Scientist: How does a small helical protein grip a surface that mixes greasy side chains, histidines and exposed backbone? That is the problem posed by this site on a DinB family protein from Chengkuizengella, where the binder must bury nonpolar surface without stranding polar groups.

The target sequence, possibly one domain of the protein, is: MEFVTEVRKKLIQTVESLNDEQINQKLTNDDWSIVQILHHLYLTEYAIQAGFNHVIQKNKQNPTTIKSFEIVTDRTIKRAAPDHIQPTDQYMSKQEILRLLSESRNQLIGILNQIEDYSLLSNLSMSHPFLGRLNLDQYLEFIGVHEQRHIKQIEELKSSMIVS

The starting minibinder is: SRRKREIVRELMEKIENIEDVPPEDVEDLKNKVRNMKDFSPQALRGLAHIVMVEFMGGMDGKNPGAREVYQLIIALLALHRPRQ

Computed backbone of the complex, before any changes:
Amino acid sequence: MEFVTEVRKKLIQTVESLNDEQINQKLTNDDWSIVQILHHLYLTEYAIQAGFNHVIQKNKQNPTTIKSFEIVTDRTIKRAAPDHIQPTDQYMSKQEILRLLSESRNQLIGILNQIEDYSLLSNLSMSHPFLGRLNLDQYLEFIGVHEQRHIKQIEELKSSMIVS
Amino acid sequence: SRRKREIVRELMEKIENIEDVPPEDVEDLKNKVRNMKDFSPQALRGLAHIVMVEFMGGMDGKNPGAREVYQLIIALLALHRPRQ
């Protein structure tokens, strides 16, 4: 949990100085706004925790190999997010999206705190949309690496904003 | 609710064996998904994710029956969006 906690702290810092209008600004028709990026992160974490609950309850041992995160960390590689984690195009205040991010993180922490047998993190697995099968330890690492990728995307958008 | 949890449980049991299910039972499964209109968007997203990761094998996975269920859940999600 240390890694994902430090990455989330950086994510919040990255948007700390922005107001509601800036996070909702669409700089291009083809790119997400900052709030859409944040909403996608919330939806992704919420979906992953649903997967965790399912595979923990099923308790089917299925260990797997360690996978590379290169396609996640390399910003030049772009894939559309699966449809169920596509963000809304609805206007959202910064306060509301940060509340949702806190909510999804607290639910993930809650699931992990209920695990009595920590060998489950390496012995349970589920498929990732594009990375193949990951164990639950690797999925936690993915959450952090995925947020790091989107922090870079937010920084790119911030550098393109016109100073008012 | 207990009703929604039972619907999900029955769906998961049928999807797990979907390659052995007769065509009429696949249509019954799809009808059960169509009757999930009162599920919240978040419940539908969680369910879609479970179908994708456990039964489809990811977005590039080779289970066409599970993919049909996934696409139907996505269609239900689309019905919940437009009230902005």

Colleague: All the structures and binding effects here come from computation, and none is a measurement. The binder's third helix lies across a helical stretch of the target, from Tyr42 to His54, and reaches the strand carrying Ser127. Its fourth helix meets the target's His84 loop, and the binder loop between them meets the target's Pro129 and Phe130.

Scientist: Take R81Q first. The binder's Arg81 sits in a loop and only grazes the target's Asp83 and Gln86. What happens?

Colleague: Predicted affinity is essentially unchanged. Gln81 makes no lasting contact, which suggests the arginine contributes little. The starting design stays.

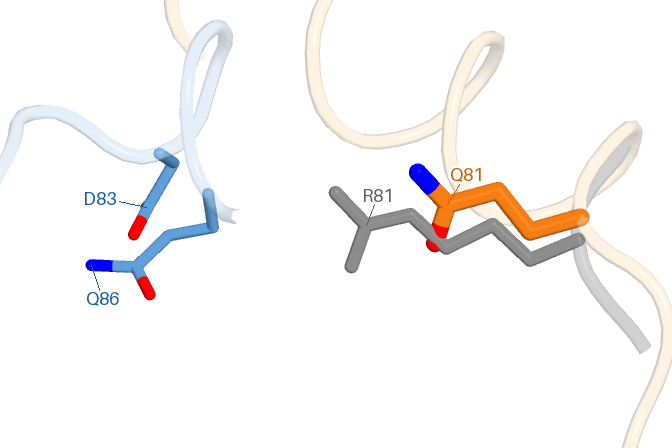
R81Q near the target's Asp83 and Gln86, with the old side chain gray, the new one orange and target residues blue. The close-ups each come from a single predicted structure, whose polar contacts are dashed; some don't hold up in repeat predictions, and the text doesn't count them.

Scientist: What about A48T? Ala48, in the binder's third helix, rests against the target's His84.

Colleague: That is predicted to impair binding severely. The variant has no reliable placement on the target, so its contacts are unknown. Threonine's branched side chain may be too bulky so close to His84.

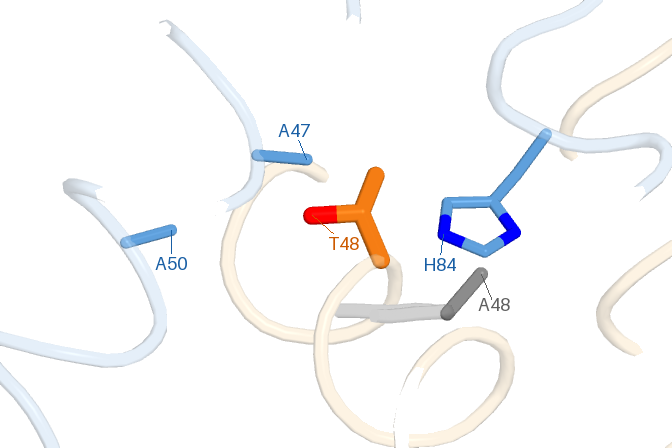
A48T laid onto the earlier design's pose, with the target's Ala47, Ala50 and His84.

Scientist: Suppose G46A, H49F and V53T go into that helix together. Gly46 brushes the target's Ala50, while His49 touches Ala47 and hydrogen-bonds to His84. Val53 lies against Met126 and Ser127, its backbone bonding to the latter.

Colleague: Predicted affinity rises, and all three substitutions are carried forward. Phe49 gives up the hydrogen bond but nestles among the target's Ala47, Ile48, Gly51, His84 and Met126. Thr53 keeps a backbone bond to Ser127, and Ala46 makes only glancing contact. Elsewhere, the binder's Asp25 gains a salt bridge to Lys58, and its Glu54 leaves His54. Filling a largely nonpolar pocket with phenylalanine is a plausible benefit, but no substitution can take the credit alone.

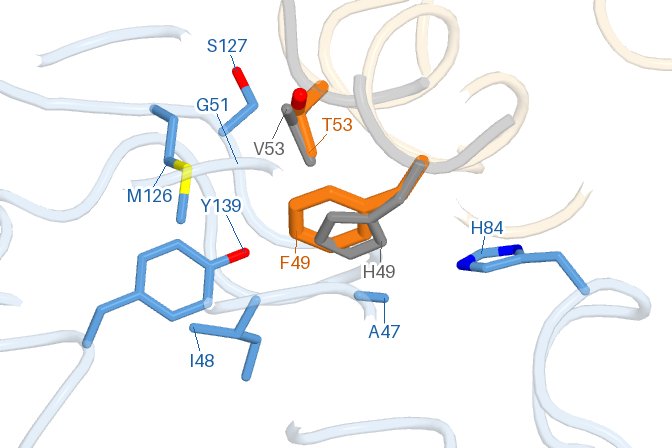
H49F and V53T with the target's Ala47, Ile48, Gly51, His84, Met126, Ser127 and Tyr139.

Scientist: And I18L, in a binder loop where Ile18 has no persistent contact with the target?

Colleague: The variant is predicted to bind more tightly and becomes the best design so far. Leu18 stays off the target too, yet the binder's Thr53 and Tyr70 gain hydrogen bonds to the backbone of Ser127 and His84, respectively. A subtle shift in the binder's fold could be responsible, though no direct contact explains it.

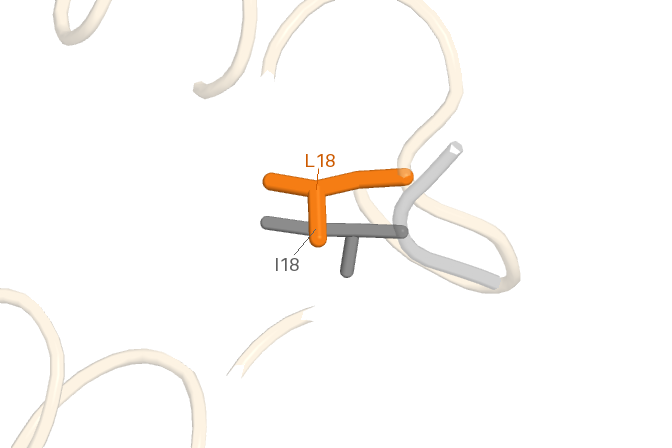
I18L, with no target residue close enough to be drawn.

Scientist: Ile74, in the binder's fourth helix, leans on the target's Asp83 and His84. How does I74H fare?

Colleague: Predicted affinity falls sharply, so Ile74 stays. His74 touches the same residues, while the binder's Thr53 loses its bond to the Ser127 backbone. A flat, polar ring probably covers this loop less well than an aliphatic side chain.

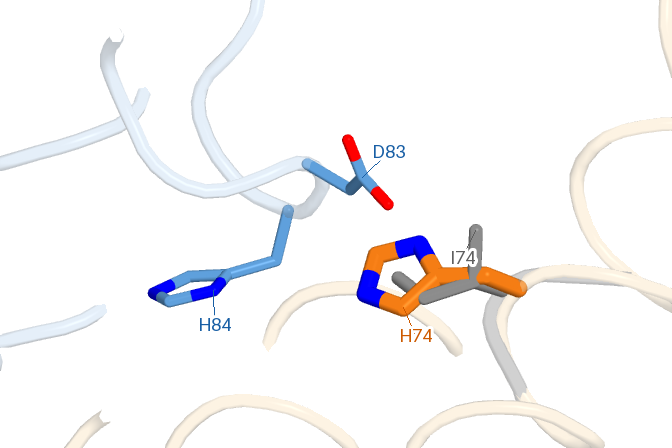
I74H beside the target's Asp83 and His84.

Scientist: R45K keeps a positive charge in the third helix. Arg45 contacts the target's Leu43 and hydrogen-bonds to the backbone of His84.

Colleague: It is expected to hurt a great deal. Lys45 still meets Leu43, but the hydrogen bond is gone. Arginine's longer reach and broad guanidinium group seem to matter in a way that charge alone cannot replace.

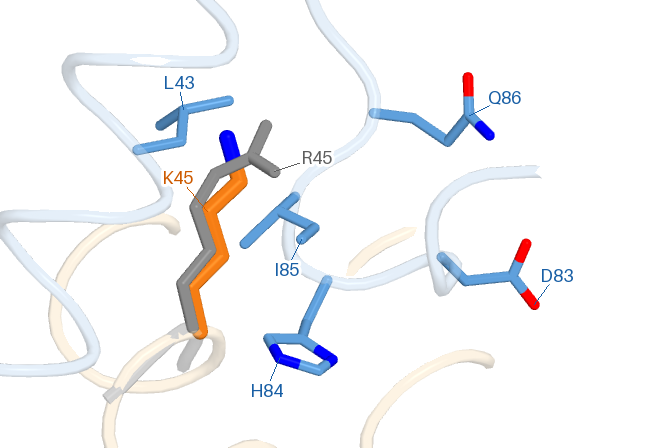
R45K with the target's Leu43, Asp83, His84, Ile85 and Gln86.

Scientist: Consider F49N, T53K and M59Y together. Phe49 fills the pocket by the target's Ile48, and Thr53 bonds to Ser127. The loop residue Met59 lies against the target's Pro82, Pro129 and Phe130, with a backbone bond to Pro129.

Colleague: This variant is predicted to bind far more weakly and is set aside. It settles into no dependable pose. Lost nonpolar packing, a crowded lysine or an ill-fitting tyrosine could each contribute, and their effects cannot be separated.

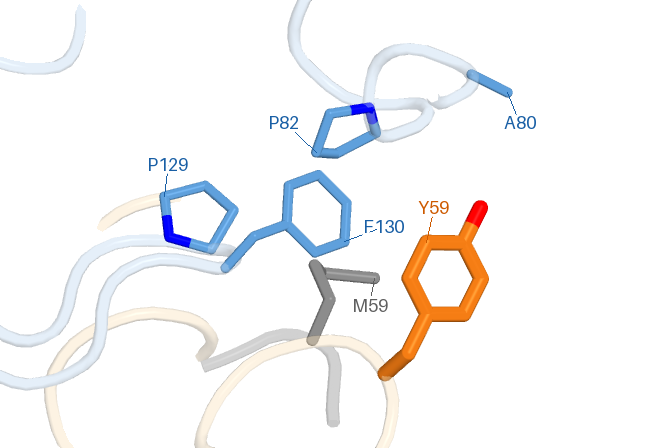
M59Y laid onto the earlier design's pose, with the target's Ala80, Pro82, Pro129 and Phe130.

Scientist: In the same binder loop, Asp60 forms a salt bridge with the target's Arg79. What does D60W do?

Colleague: It is predicted to impair binding, so the aspartate remains. Trp60 lies against the target's Phe130, but the salt bridge disappears, as does Thr53's bond to the Ser127 backbone. The aromatic contact apparently does not repay the lost charge pairing.

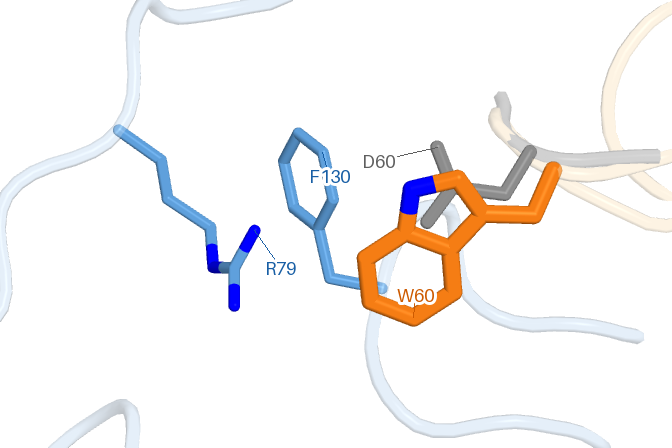
D60W with the target's Arg79 and Phe130.

Scientist: How about E24Q, R45M and I74L? Glu24, in the second helix, has no regular partner on the target. Arg45 meets Leu43 and the His84 backbone, and Ile74 covers Asp83 and His84.

Colleague: Predicted affinity falls, and none is kept. Gln24 remains uninvolved, and Leu74 has the same neighbors as isoleucine. Met45 spreads over the target's Leu43, Tyr46, Ala47, His84 and Ile85, but its side chain cannot donate a hydrogen bond. The binder's Tyr70 and Thr53 also lose their bonds to target backbone. Extra packing may not replace those polar contacts, though the blame could be shared.

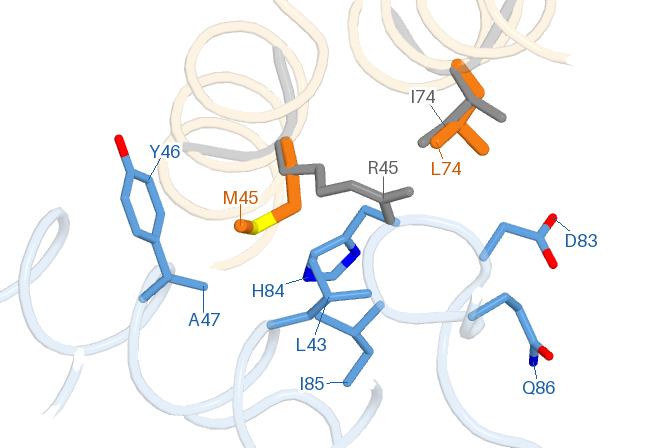
R45M and I74L with the target's Leu43, Tyr46, Ala47, Asp83, His84, Ile85 and Gln86.

Scientist: D28E, Q42E and G58D all put in acidic residues. Asp28, in the second helix, skims the target's His54. Gln42, in the third, hydrogen-bonds to Tyr42 and touches Tyr46. The loop residue Gly58 lightly contacts Ser127, His128 and Pro129.

Colleague: Together they are expected to hurt badly, so the best design so far stands. Glu42 touches both tyrosines without the hydrogen bond, and neither Glu28 nor Asp58 holds a contact. The binder's Met59 and Thr53 lose bonds to target backbone, and its Glu16 replaces Asp25 at Lys58. Removing glycine may distort the loop, but that is only one candidate.

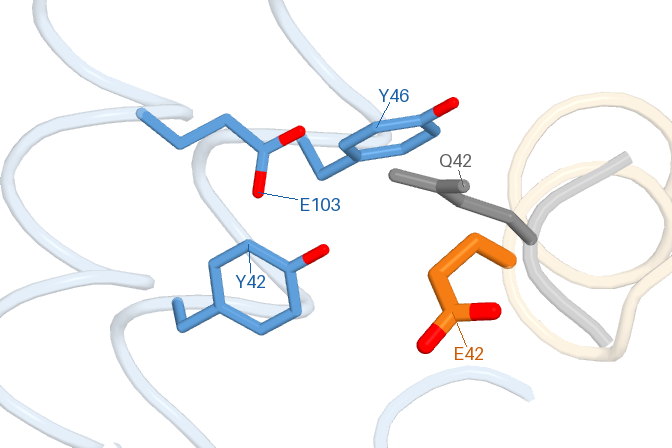
Q42E with the target's Tyr42, Tyr46 and Glu103.

Scientist: What of T53N alone? Thr53 sits against the target's Ser127, bonding through both backbone and side chain.

Colleague: Predicted affinity falls steeply, and threonine stays. Asn53 makes the same kinds of contact with Ser127, but the binder's neighboring loop loses the Met59 backbone bond to Pro129 and the Asp60 bridge to Arg79. Threonine and the original valine are both compact and beta-branched, so that shape may help seat the loop.

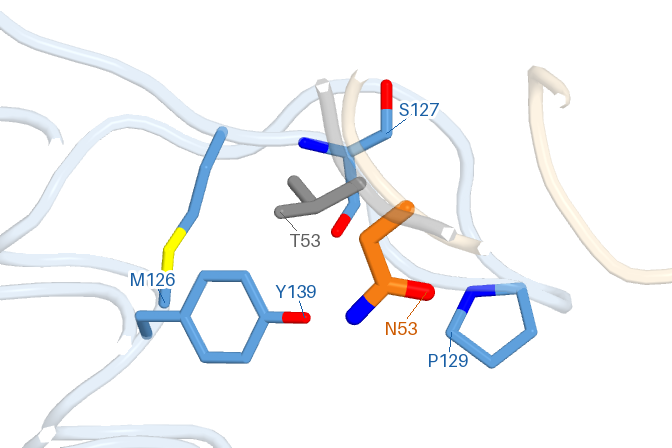
T53N with the target's Met126, Ser127, Pro129 and Tyr139.

Scientist: Lys32, in the binder's second helix, makes only slight contact with the target's His54. What comes of K32Y?

Colleague: Binding is predicted to stay about the same, and the substitution is not adopted. Tyr32 rests on His54 and hydrogen-bonds to it, and the binder's Glu54 pairs with Arg133, while Thr53 loses its bond to the Ser127 backbone. These may cancel, or each may be worth little. Evidently, losing that Thr53 bond need not be costly overall.

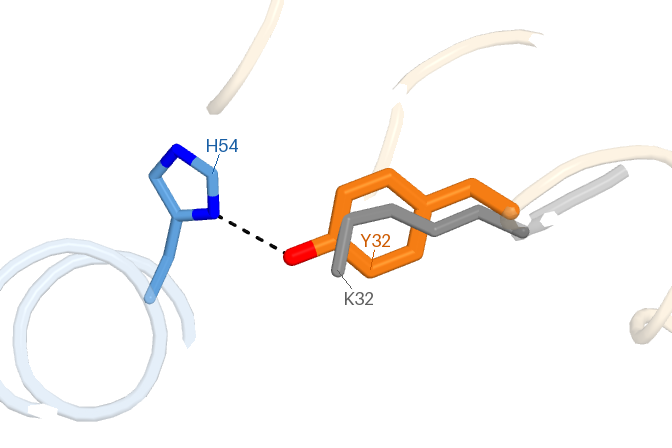
K32Y beside the target's His54.

Scientist: And T53D, putting a carboxylate where threonine bonds to the target's Ser127?

Colleague: It is predicted to impair binding greatly, and no trustworthy complex emerges. Aspartate lacks the beta branch, as asparagine does, and its charge may be costly to bury against the target's strand.

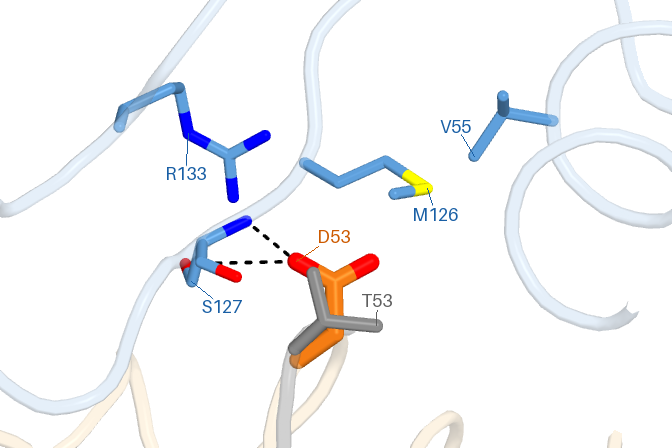
T53D with the target's Val55, Met126, Ser127 and Arg133.

Scientist: Now combine D28E, G57Y and M59Y. Asp28 grazes the target's His54, and the loop residue Gly57 grazes Ser127. Met59 lies against Pro82, Pro129 and Phe130.

Colleague: The variant is predicted to bind much more weakly and is dropped. Tyr57 reaches the target's Pro129, but Tyr59 and Glu28 make no sustained contact. The binder also loses its salt bridges to Arg79 and Lys58. The bulky rings probably dislodge the loop, although neither is isolated here.

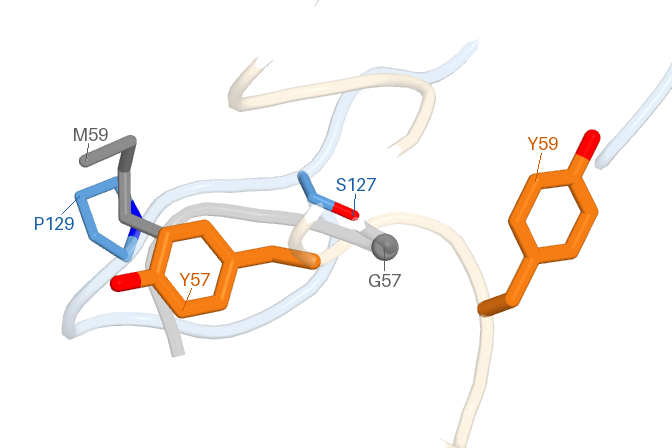
M59Y and G57Y with the target's Ser127 and Pro129, the old binder laid onto the new pose.

Scientist: What about Y70R, L77Q and P82K? In the fourth helix, Tyr70 lies against the target's His84 and hydrogen-bonds to its side chain and backbone, while Leu77 brushes Asp83. The binder's Pro82, in a loop, touches Gln90.

Colleague: That is expected to hurt severely, and the variant's position on the target is uncertain. Losing tyrosine's ring and hydroxyl at His84 is a reasonable suspect, but the other substitutions could also disturb the binder's fold. None is kept.

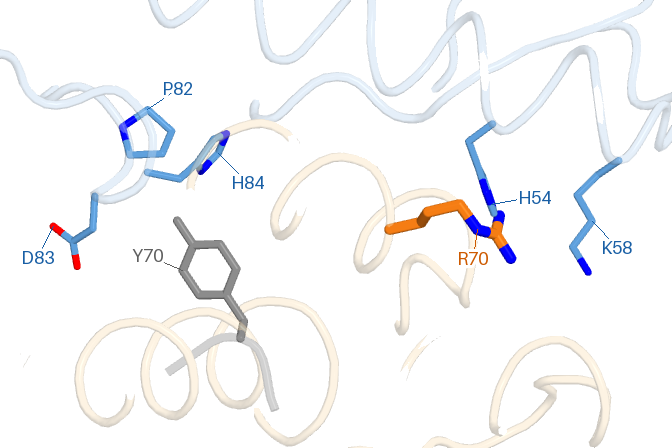
Y70R laid onto the earlier design's pose, with the target's His54, Lys58, Pro82, Asp83 and His84.

Scientist: F49L swaps one nonpolar side chain for another. Phe49 contacts the target's Ala47, Ile48, Gly51, His84 and Met126.

Colleague: Predicted affinity falls by a wide margin. Leu49 reaches only Ala47. Being hydrophobic seems insufficient, and the pocket probably needs a ring's breadth.

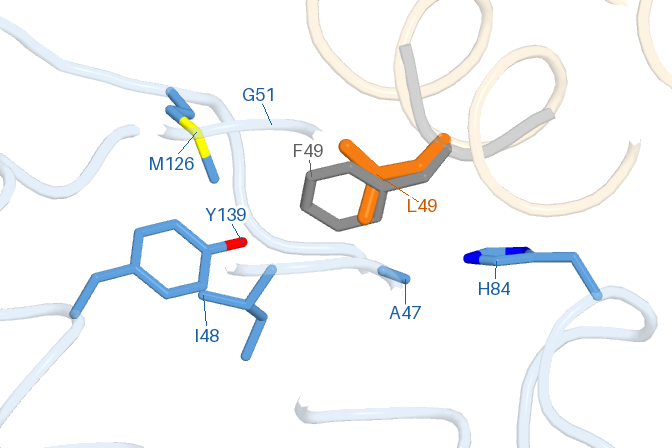
F49L with the target's Ala47, Ile48, Gly51, His84, Met126 and Tyr139.

Scientist: Which design comes out best overall?

Colleague: The one carrying I18L, G46A, H49F and V53T. It is predicted to bind far more tightly than the starting design, with a confidently modelled interface.

Its sequence is: SRRKREIVRELMEKIENLEDVPPEDVEDLKNKVRNMKDFSPQALRALAFIVMTEFMGGMDGKNPGAREVYQLIIALLALHRPRQ

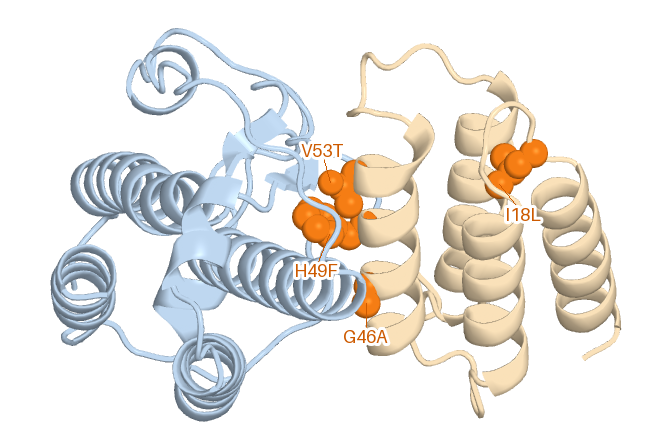
The final complex, with the target pale blue, the binder pale orange and side chains that differ from the start as orange spheres.

Scientist: So what does this target want from a binder?

Colleague: The predictions favor enclosing the target's His84 with a small Ala48, an aliphatic Ile74 and an Arg45 that bonds to its backbone. They favor an aromatic Phe49 in the adjoining pocket, a compact, beta-branched Thr53 at Ser127, and an acidic Asp60 facing Arg79. The binder's Gln42, Met59, Tyr70 and loop glycines also look worth keeping, though they change only in combination with other residues. Leu18 appears to help indirectly, while binder positions 32 and 81 tolerate the substitutions tried.

The predictions argue against threonine at binder position 48, leucine at 49, asparagine or aspartate at 53, lysine at 45, histidine at 74, and bulky aromatics in the loop beside the target's Pro129. Similar charge or similar hydrophobicity is no guarantee here, because the modelled interface appears to depend on side-chain shape and well-placed polar groups.